Target: the DUF1488 domain-containing protein from Ancylobacter.

Target sequence: MVLHHSAMPADDLPDSREIRFRLRGDKDLITCLVGWDVLDRLGDSEAASRADRLARFEEHRTGIEAAAMRKIDTSGAPDGVLRLKAADILQQ

Starting nanobody, numbered sequentially along the chain: EVQLVESGGGLVQAGESLRLSCAASGSIADANVAGWYRQPPGKQREGVAAITLYGYPIYAESVKGRFAISKANAKNTVYLQMNSLRPEDTAVYYCKVFKGGQSYWGQGTQVTVSS

All structures and binding effects here are model predictions, and experiments might show something different.

## Trial 1: F98Y and G100Q

Problem: What happens when the binder's CDR3 loop takes the mutations F98Y and G100Q?

Solution: Predicted binding stays about the same. Tyr98 rests against target Glu59 as the phenylalanine does, and neither glycine nor glutamine at 100 makes a lasting contact. The starting design remains the parent sequence, the best so far and the basis for the next trial.

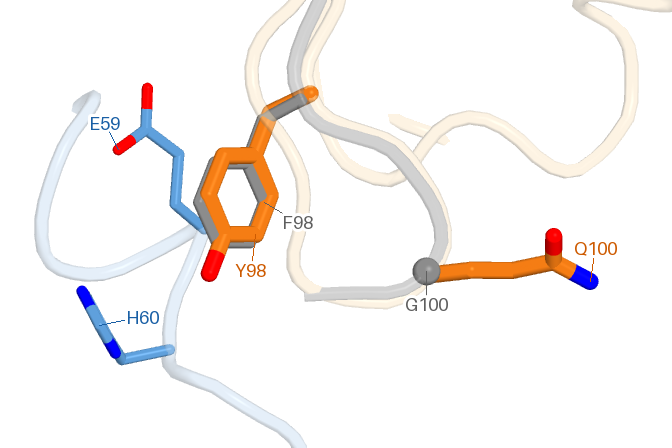
F98Y and G100Q near target Glu59 and His60, with old side chains gray, new ones orange and target residues blue. Throughout, dashed lines are the polar contacts of just the one model drawn; some don't hold up in repeat predictions, and the text doesn't count them.

## Trial 2: K96V

Problem: How does K96V in CDR3 affect binding?

Solution: It is predicted to diminish binding greatly. Binder Lys96 forms a salt bridge with target Glu59, which a short, uncharged valine cannot do. The variant has no reliable placement on the target, suggesting that this charge pair anchors the complex. Lys96 stays.

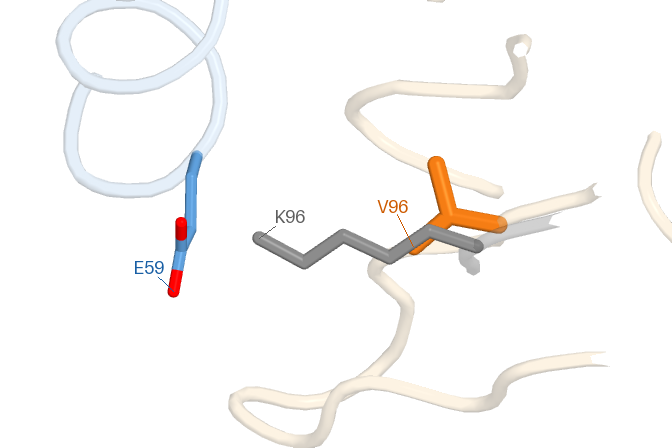
K96V beside target Glu59.

## Trial 3: F98H

Problem: What does F98H do by putting a smaller, more polar ring in CDR3?

Solution: The variant is predicted to bind about equally well. Histidine takes over the phenylalanine's contact with target Glu59, so a flat ring may matter more here than strong hydrophobicity. The parent sequence is unchanged.

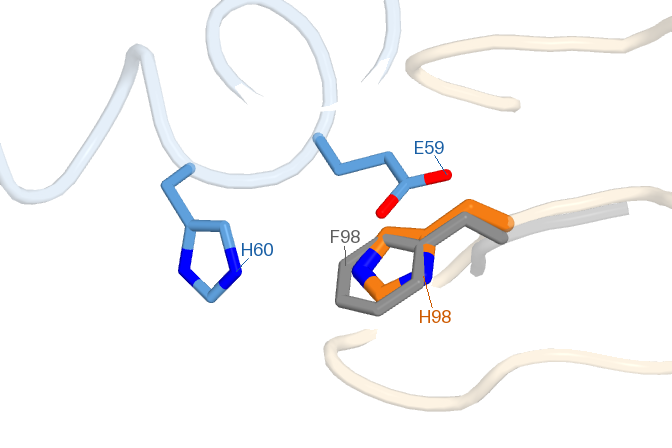
F98H with target Glu59 and His60.

## Trial 4: Y54S

Problem: What follows from shortening a CDR2 side chain with Y54S?

Solution: Binding is predicted to hold steady. Binder Tyr54 hydrogen-bonds to target His5 and lies against both His5 and Ala7, while serine keeps no regular contact. Those interactions therefore appear dispensable. With nothing gained, the parent sequence keeps Tyr54.

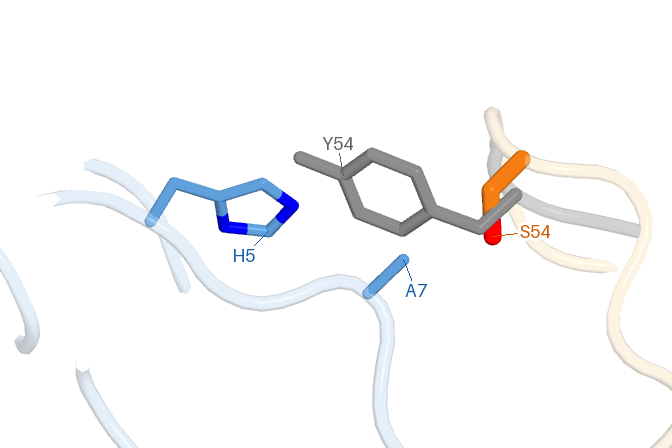
Y54S with target His5 and Ala7.

## Trial 5: Y56F and F98M

Problem: How does the binder fare with Y56F in CDR2 and F98M in CDR3?

Solution: It is predicted to bind far worse, and the pair is dropped. In the parent sequence, Tyr56 touches target Pro9 and Phe98 touches target Glu59, but the variant cannot be placed with confidence. Trading the ring at 98 for a flexible chain may be responsible, though this trial does not separate the mutations.

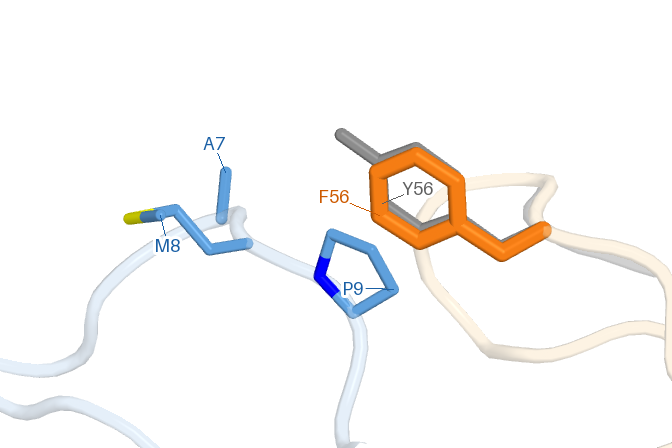
Y56F with target Ala7, Met8 and Pro9.

## Trial 6: Y54I and F98L

Problem: What if two binder rings become branched aliphatic side chains, through Y54I and F98L?

Solution: The pair is predicted to diminish binding sharply and is not kept. The original rings meet target His5 and Ala7 from position 54 and target Glu59 from position 98; the variant has no dependable binding geometry. Since serine is tolerated at 54, suspicion leans toward Leu98, without proof.

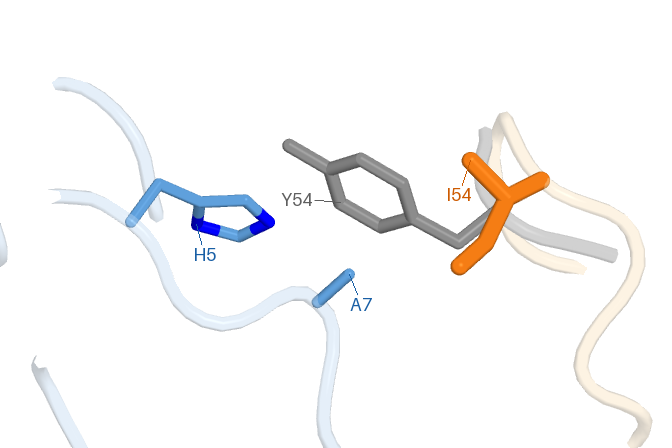
Y54I, laid onto the parent sequence's pose, with target His5 and Ala7.

## Trial 7: N32K and T52V

Problem: What comes of combining N32K in CDR1 with T52V in CDR2?

Solution: Together they are predicted to boost binding, and the variant becomes the parent sequence. Binder Asn32 only grazes target Glu58, Glu59 and Thr62, whereas Lys32 lies against Glu59 and hydrogen-bonds to Thr62. A long, positive side chain plausibly suits this acidic patch. Val52 keeps the threonine's contact with target Glu58, and the backbones of binder Gly47 and Tyr59 gain hydrogen bonds to target Ser49 and Arg50, respectively. Neither mutation can be credited alone.

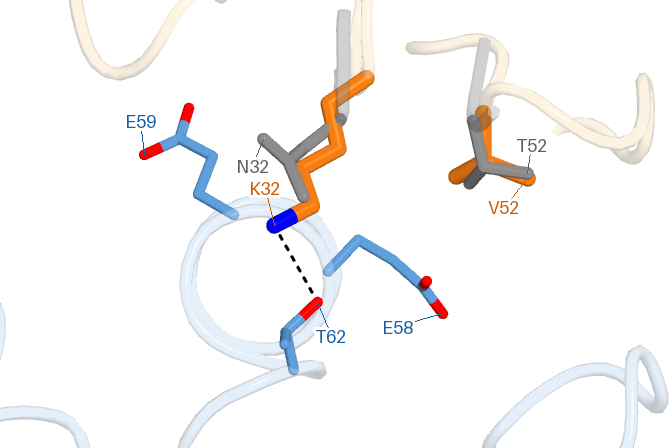
N32K and T52V with target Glu58, Glu59 and Thr62.

## Trial 8: K32G

Problem: What is the effect of K32G, which removes this CDR1 side chain?

Solution: The variant is predicted to bind much worse. Glycine loses the lysine's contacts with target Glu59 and Thr62, and the hydrogen bond from binder Gly47 to target Ser49 also disappears. This supports a real role for Lys32, although glycine may also loosen the loop. Lys32 stays.

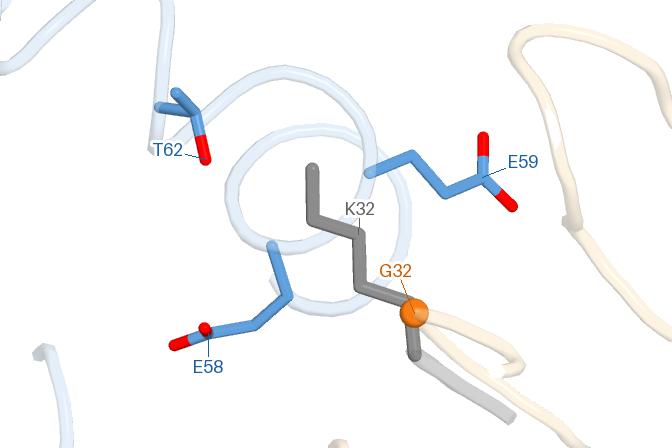
K32G with target Glu58, Glu59 and Thr62.

## Trial 9: Y56K

Problem: How does a positive charge in CDR2, introduced by Y56K, affect the design?

Solution: Little changes in predicted binding. In the current parent sequence, Tyr56 sits against target Pro9 and hydrogen-bonds to target Glu58, while lysine holds no stable contact. The tyrosine's interactions seem to bring little net benefit. The mutation is not carried forward.

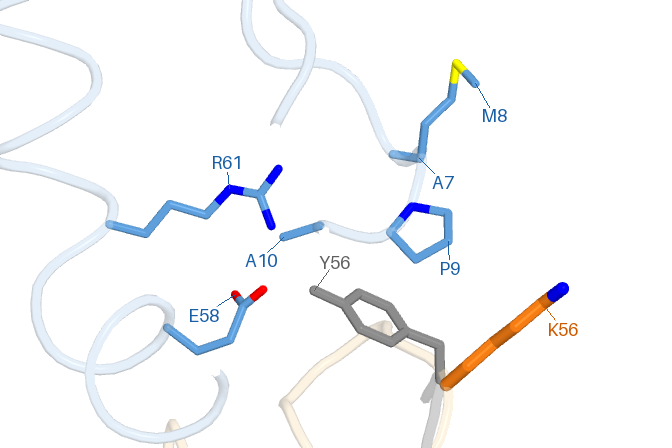
Y56K with target Ala7 to Ala10, Glu58 and Arg61.

## Trial 10: K96N

Problem: What happens with a neutral, polar residue in CDR3, as in K96N?

Solution: This mutation is predicted to diminish binding severely. Asparagine lacks the charge and reach for the salt bridge to target Glu59, and no convincing complex emerges. As with valine, the missing charge pair is the likely cause, and the parent sequence retains Lys96.

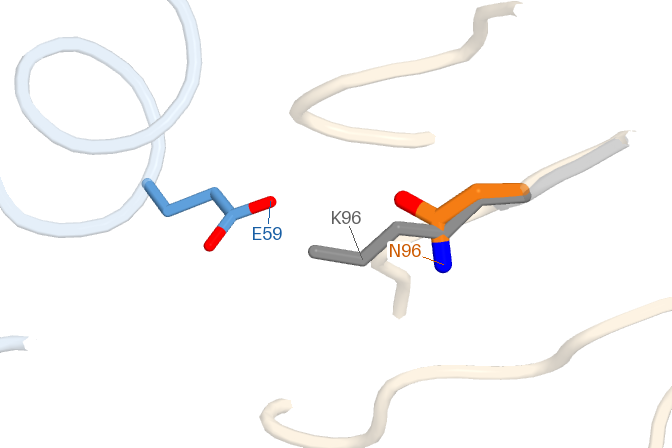
K96N, laid onto the parent sequence's pose, with target Glu59.

## Trial 11: Y56F

Problem: What does Y56F in CDR2 do on its own?

Solution: It is predicted to boost binding and joins the parent sequence. Phe56 keeps the ring against target Pro9 but gives up the hydrogen bond to target Glu58. Binder Val33 and Ile58 both gain contact with target Ala55, leaving target Glu58 and Ala51, respectively. This rearranged nonpolar packing may explain the gain. The result also points toward F98M as the trouble in trial 5, though the background differs.

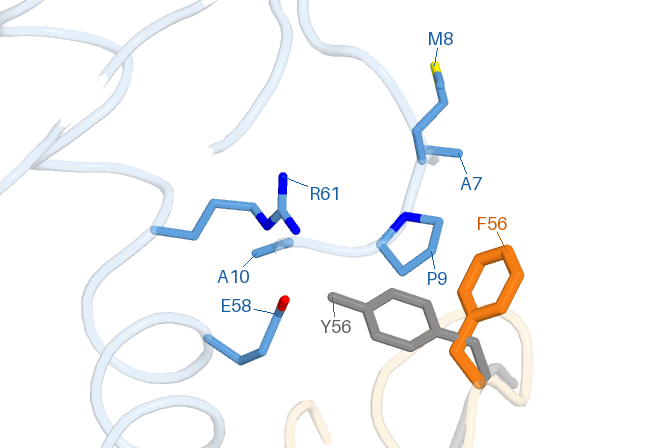
Y56F with target Ala7 to Ala10, Glu58 and Arg61.

## Trial 12: V33I and F98I

Problem: How do two isoleucines, V33I in CDR1 and F98I in CDR3, perform?

Solution: The variant is predicted to bind far worse and is set aside. Binder Val33 normally fits against target Ala55 and Glu59, with Phe98 also on Glu59, but the variant's placement is uncertain. Crowding at 33, loss of the ring at 98, or both could be responsible.

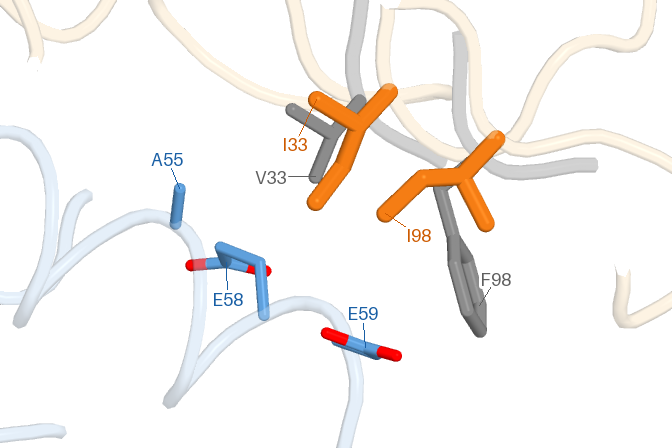
V33I and F98I with target Ala55, Glu58 and Glu59.

## Trial 13: V52S and F98N

Problem: What results from smaller polar residues, with V52S in CDR2 and F98N in CDR3?

Solution: They are predicted to diminish binding substantially, so neither is kept. Ser52 and Asn98 still touch target Glu58 and Glu59, respectively. However, binder Gly47 loses its backbone hydrogen bonds to target Ser49 and Asp52, and binder Gln44 leaves target Ala48. New contacts, including a hydrogen bond from binder Tyr37 to target Asp52, suggest that the framework shifts into a less favorable seat.

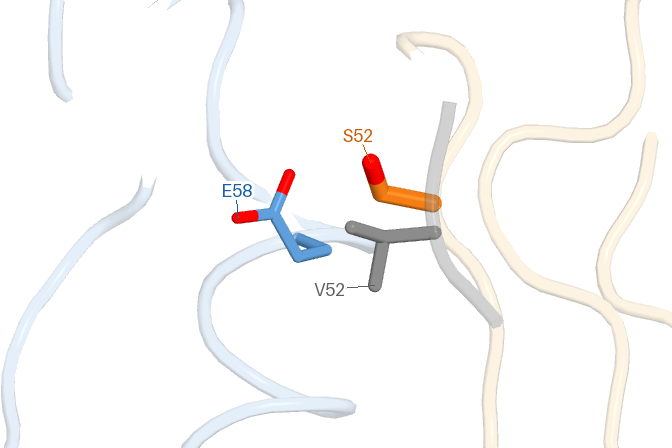
V52S beside target Glu58.

## Trial 14: Y54F and F56Y

Problem: What if Y54F and F56Y move a hydroxyl from one CDR2 ring to the other?

Solution: The design is predicted to bind worse, and the parent sequence stands. Binder position 54 trades target Ala7 for His5 and Arg61. Tyr56 stays on target Pro9 and adds hydrogen bonds to target Glu58, Arg61 and the Ala10 backbone, while binder Ile58 slips from target Ala55 to Ala51. Part of the packing change from trial 11 is thus reversed, which may outweigh the added hydrogen bonds.

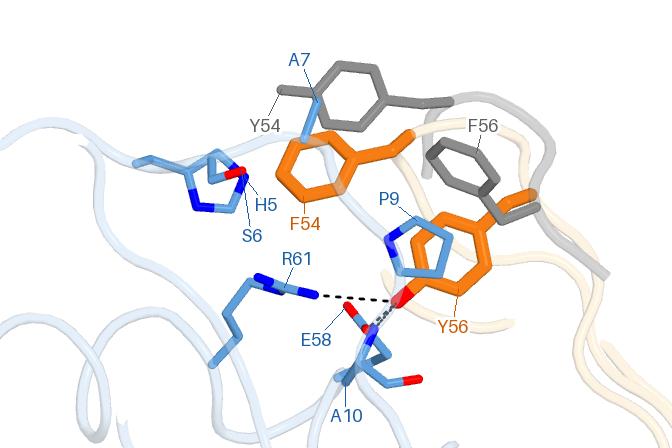
Y54F and F56Y with target residues including His5, Ala7, Pro9, Glu58 and Arg61.

## Trial 15: Y59M

Problem: How does the binder respond to Y59M in CDR2?

Solution: It is predicted to bind much worse, so Tyr59 stays. Methionine preserves the backbone hydrogen bond to target Arg50. Elsewhere, binder Val33 moves from target Ala55 to Glu58, binder Ile58 gains target Ala51, and binder Tyr54 leaves target Ala7. The tyrosine ring may support the binder's local shape, but the contacts do not clearly explain so large a loss.

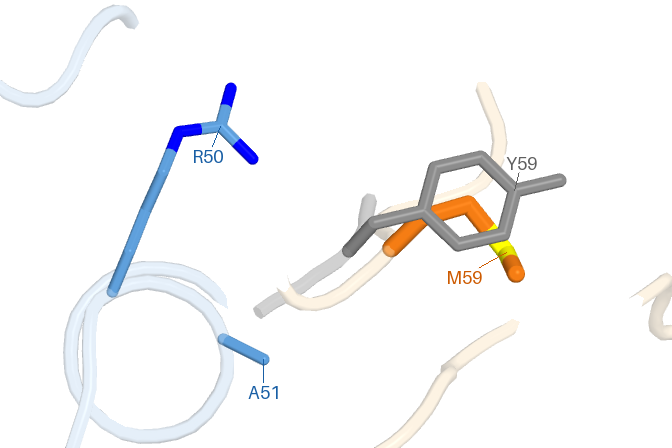
Y59M with target Arg50 and Ala51.

## Trial 16: F56Y, I58A, K96L and F98L

Problem: What is the joint effect of F56Y and I58A in CDR2 with K96L and F98L in CDR3?

Solution: The set is predicted to diminish binding greatly and is discarded. Tyr56 loses target Pro9, and Ala58 meets target Arg50 and Ala51 instead of Leu54 and Ala55. Leu98 touches target Glu58 and Glu59, but Leu96 cannot form the salt bridge. Binder backbone hydrogen bonds to target Asp52 and Arg50 also vanish. Losing Lys96 could suffice, judging from earlier trials, so the other mutations' shares are unknown.

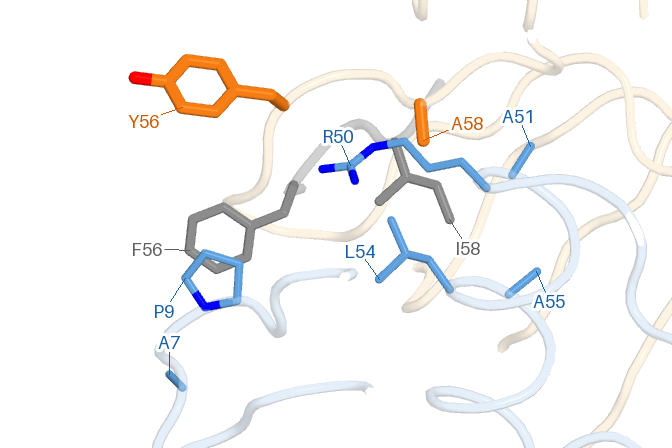
I58A and F56Y with target Ala7, Pro9, Arg50, Ala51, Leu54 and Ala55.

## Trial 17: Y54L, G55D, F56Y and Q102V

Problem: What happens when Y54L, G55D and F56Y in CDR2 accompany Q102V in CDR3?

Solution: This variant is predicted to bind better and becomes the parent sequence. Leu54 gives up the contact with target Ala7, Tyr56 keeps a ring on target Pro9, and binder positions 55 and 102 make no persistent contact before or after. The new contacts come from unchanged residues: binder Leu53 meets target Pro9 and Glu58, and binder Glu61 meets target Arg50. CDR2 may have reshaped to bring Leu53 in, but no single mutation can be credited.

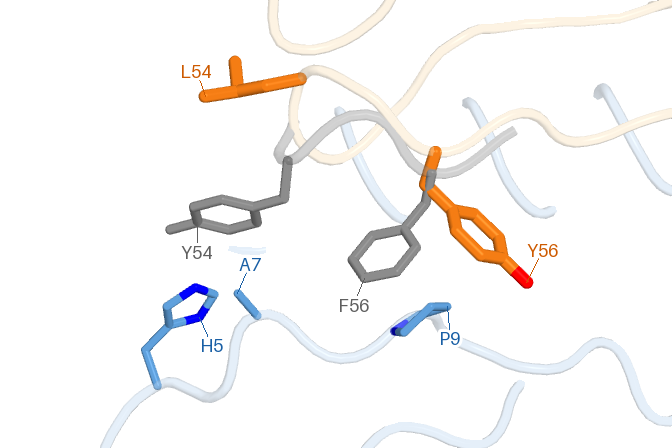
F56Y and Y54L with target His5, Ala7 and Pro9.

## Trial 18: F98R

Problem: What does another positive charge in CDR3, from F98R, do?

Solution: It is predicted to diminish binding steeply. Binder Phe98 lies against target Glu59, and although arginine could in principle pair with that acid, the variant finds no trustworthy pose. With binder Lys96 already serving Glu59, position 98 may be better suited to a ring than to a second charge. Phe98 stays.

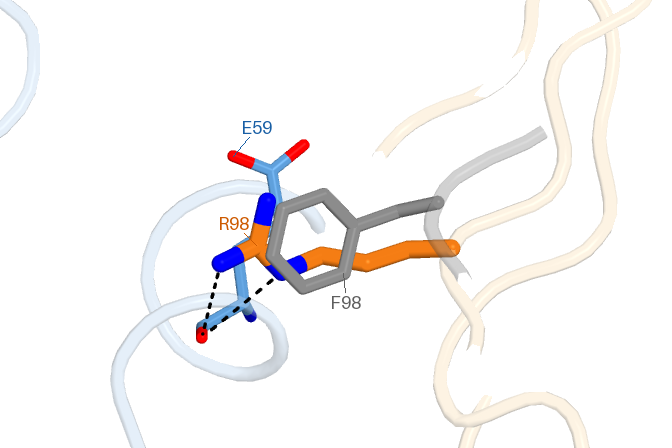
F98R beside target Glu59.

## Trial 19: F98Y

Problem: How does F98Y in CDR3 behave as a single mutation?

Solution: Predicted binding is essentially unchanged. Tyrosine preserves the ring's contact with target Glu59, and its hydroxyl brings no evident advantage, in agreement with trial 1. The parent sequence keeps Phe98.

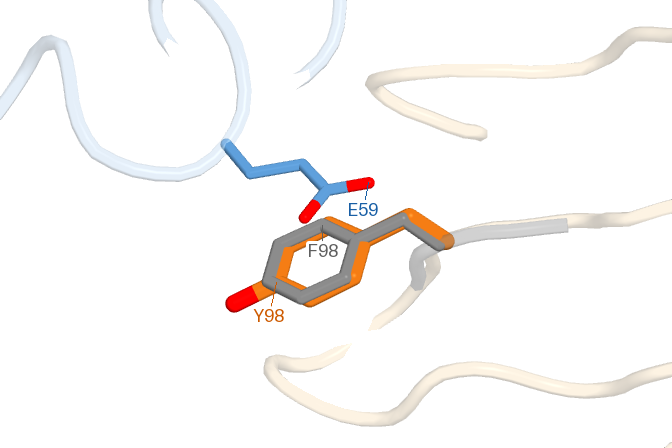
F98Y beside target Glu59.

## The resulting design

The best design comes from trial 17 and is predicted to bind far better than the start, with a confidently modelled interface. It carries N32K, T52V, Y54L, G55D and Q102V, while position 56 has returned to tyrosine.

Final sequence: EVQLVESGGGLVQAGESLRLSCAASGSIADAKVAGWYRQPPGKQREGVAAIVLLDYPIYAESVKGRFAISKANAKNTVYLQMNSLRPEDTAVYYCKVFKGGVSYWGQGTQVTVSS

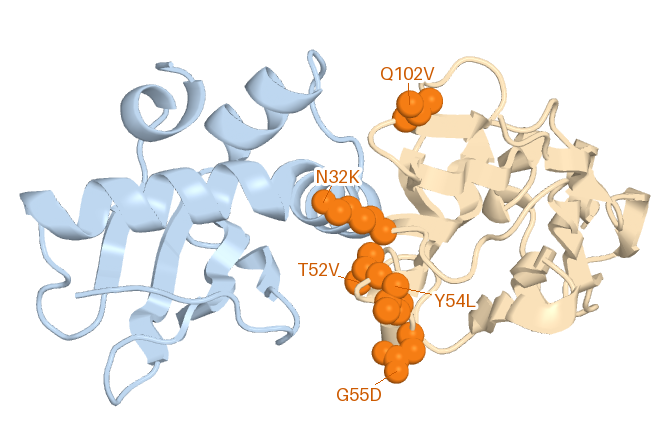
The whole final complex, with the target pale blue, the binder pale orange and side chains that differ from the start as orange spheres.

## What this target wants from a binder

The predictions favor long, positive side chains at binder positions 96 and 32, by the target's acidic helix: Lys96 pairs with target Glu59, and Lys32 hydrogen-bonds to target Thr62. At binder position 98 they favor a flat ring against Glu59, with phenylalanine, tyrosine and histidine faring alike.

The favored design surrounds these with nonpolar packing: binder Val33 on target Ala55, binder Ile58 on target Leu54 and Ala55, binder Val52 on target Glu58, and binder Leu53 on target Pro9 and Glu58. The backbones of binder Gly47 and Tyr59 hydrogen-bond to the target's Ser49, Arg50 and Asp52. Binder positions 54 and 56 are more permissive, though every improved design has a ring at 56 against target Pro9, and whether phenylalanine or tyrosine serves seems to depend on its neighbors.

The predictions argue against removing either lysine, placing arginine at 98, or replacing Tyr59 with methionine. Other nonaromatic residues at 98 also look risky, although they appear only alongside other mutations. Extra hydrogen bonds alone are a poor guide to predicted binding, particularly when they come with disturbed packing along the target helix.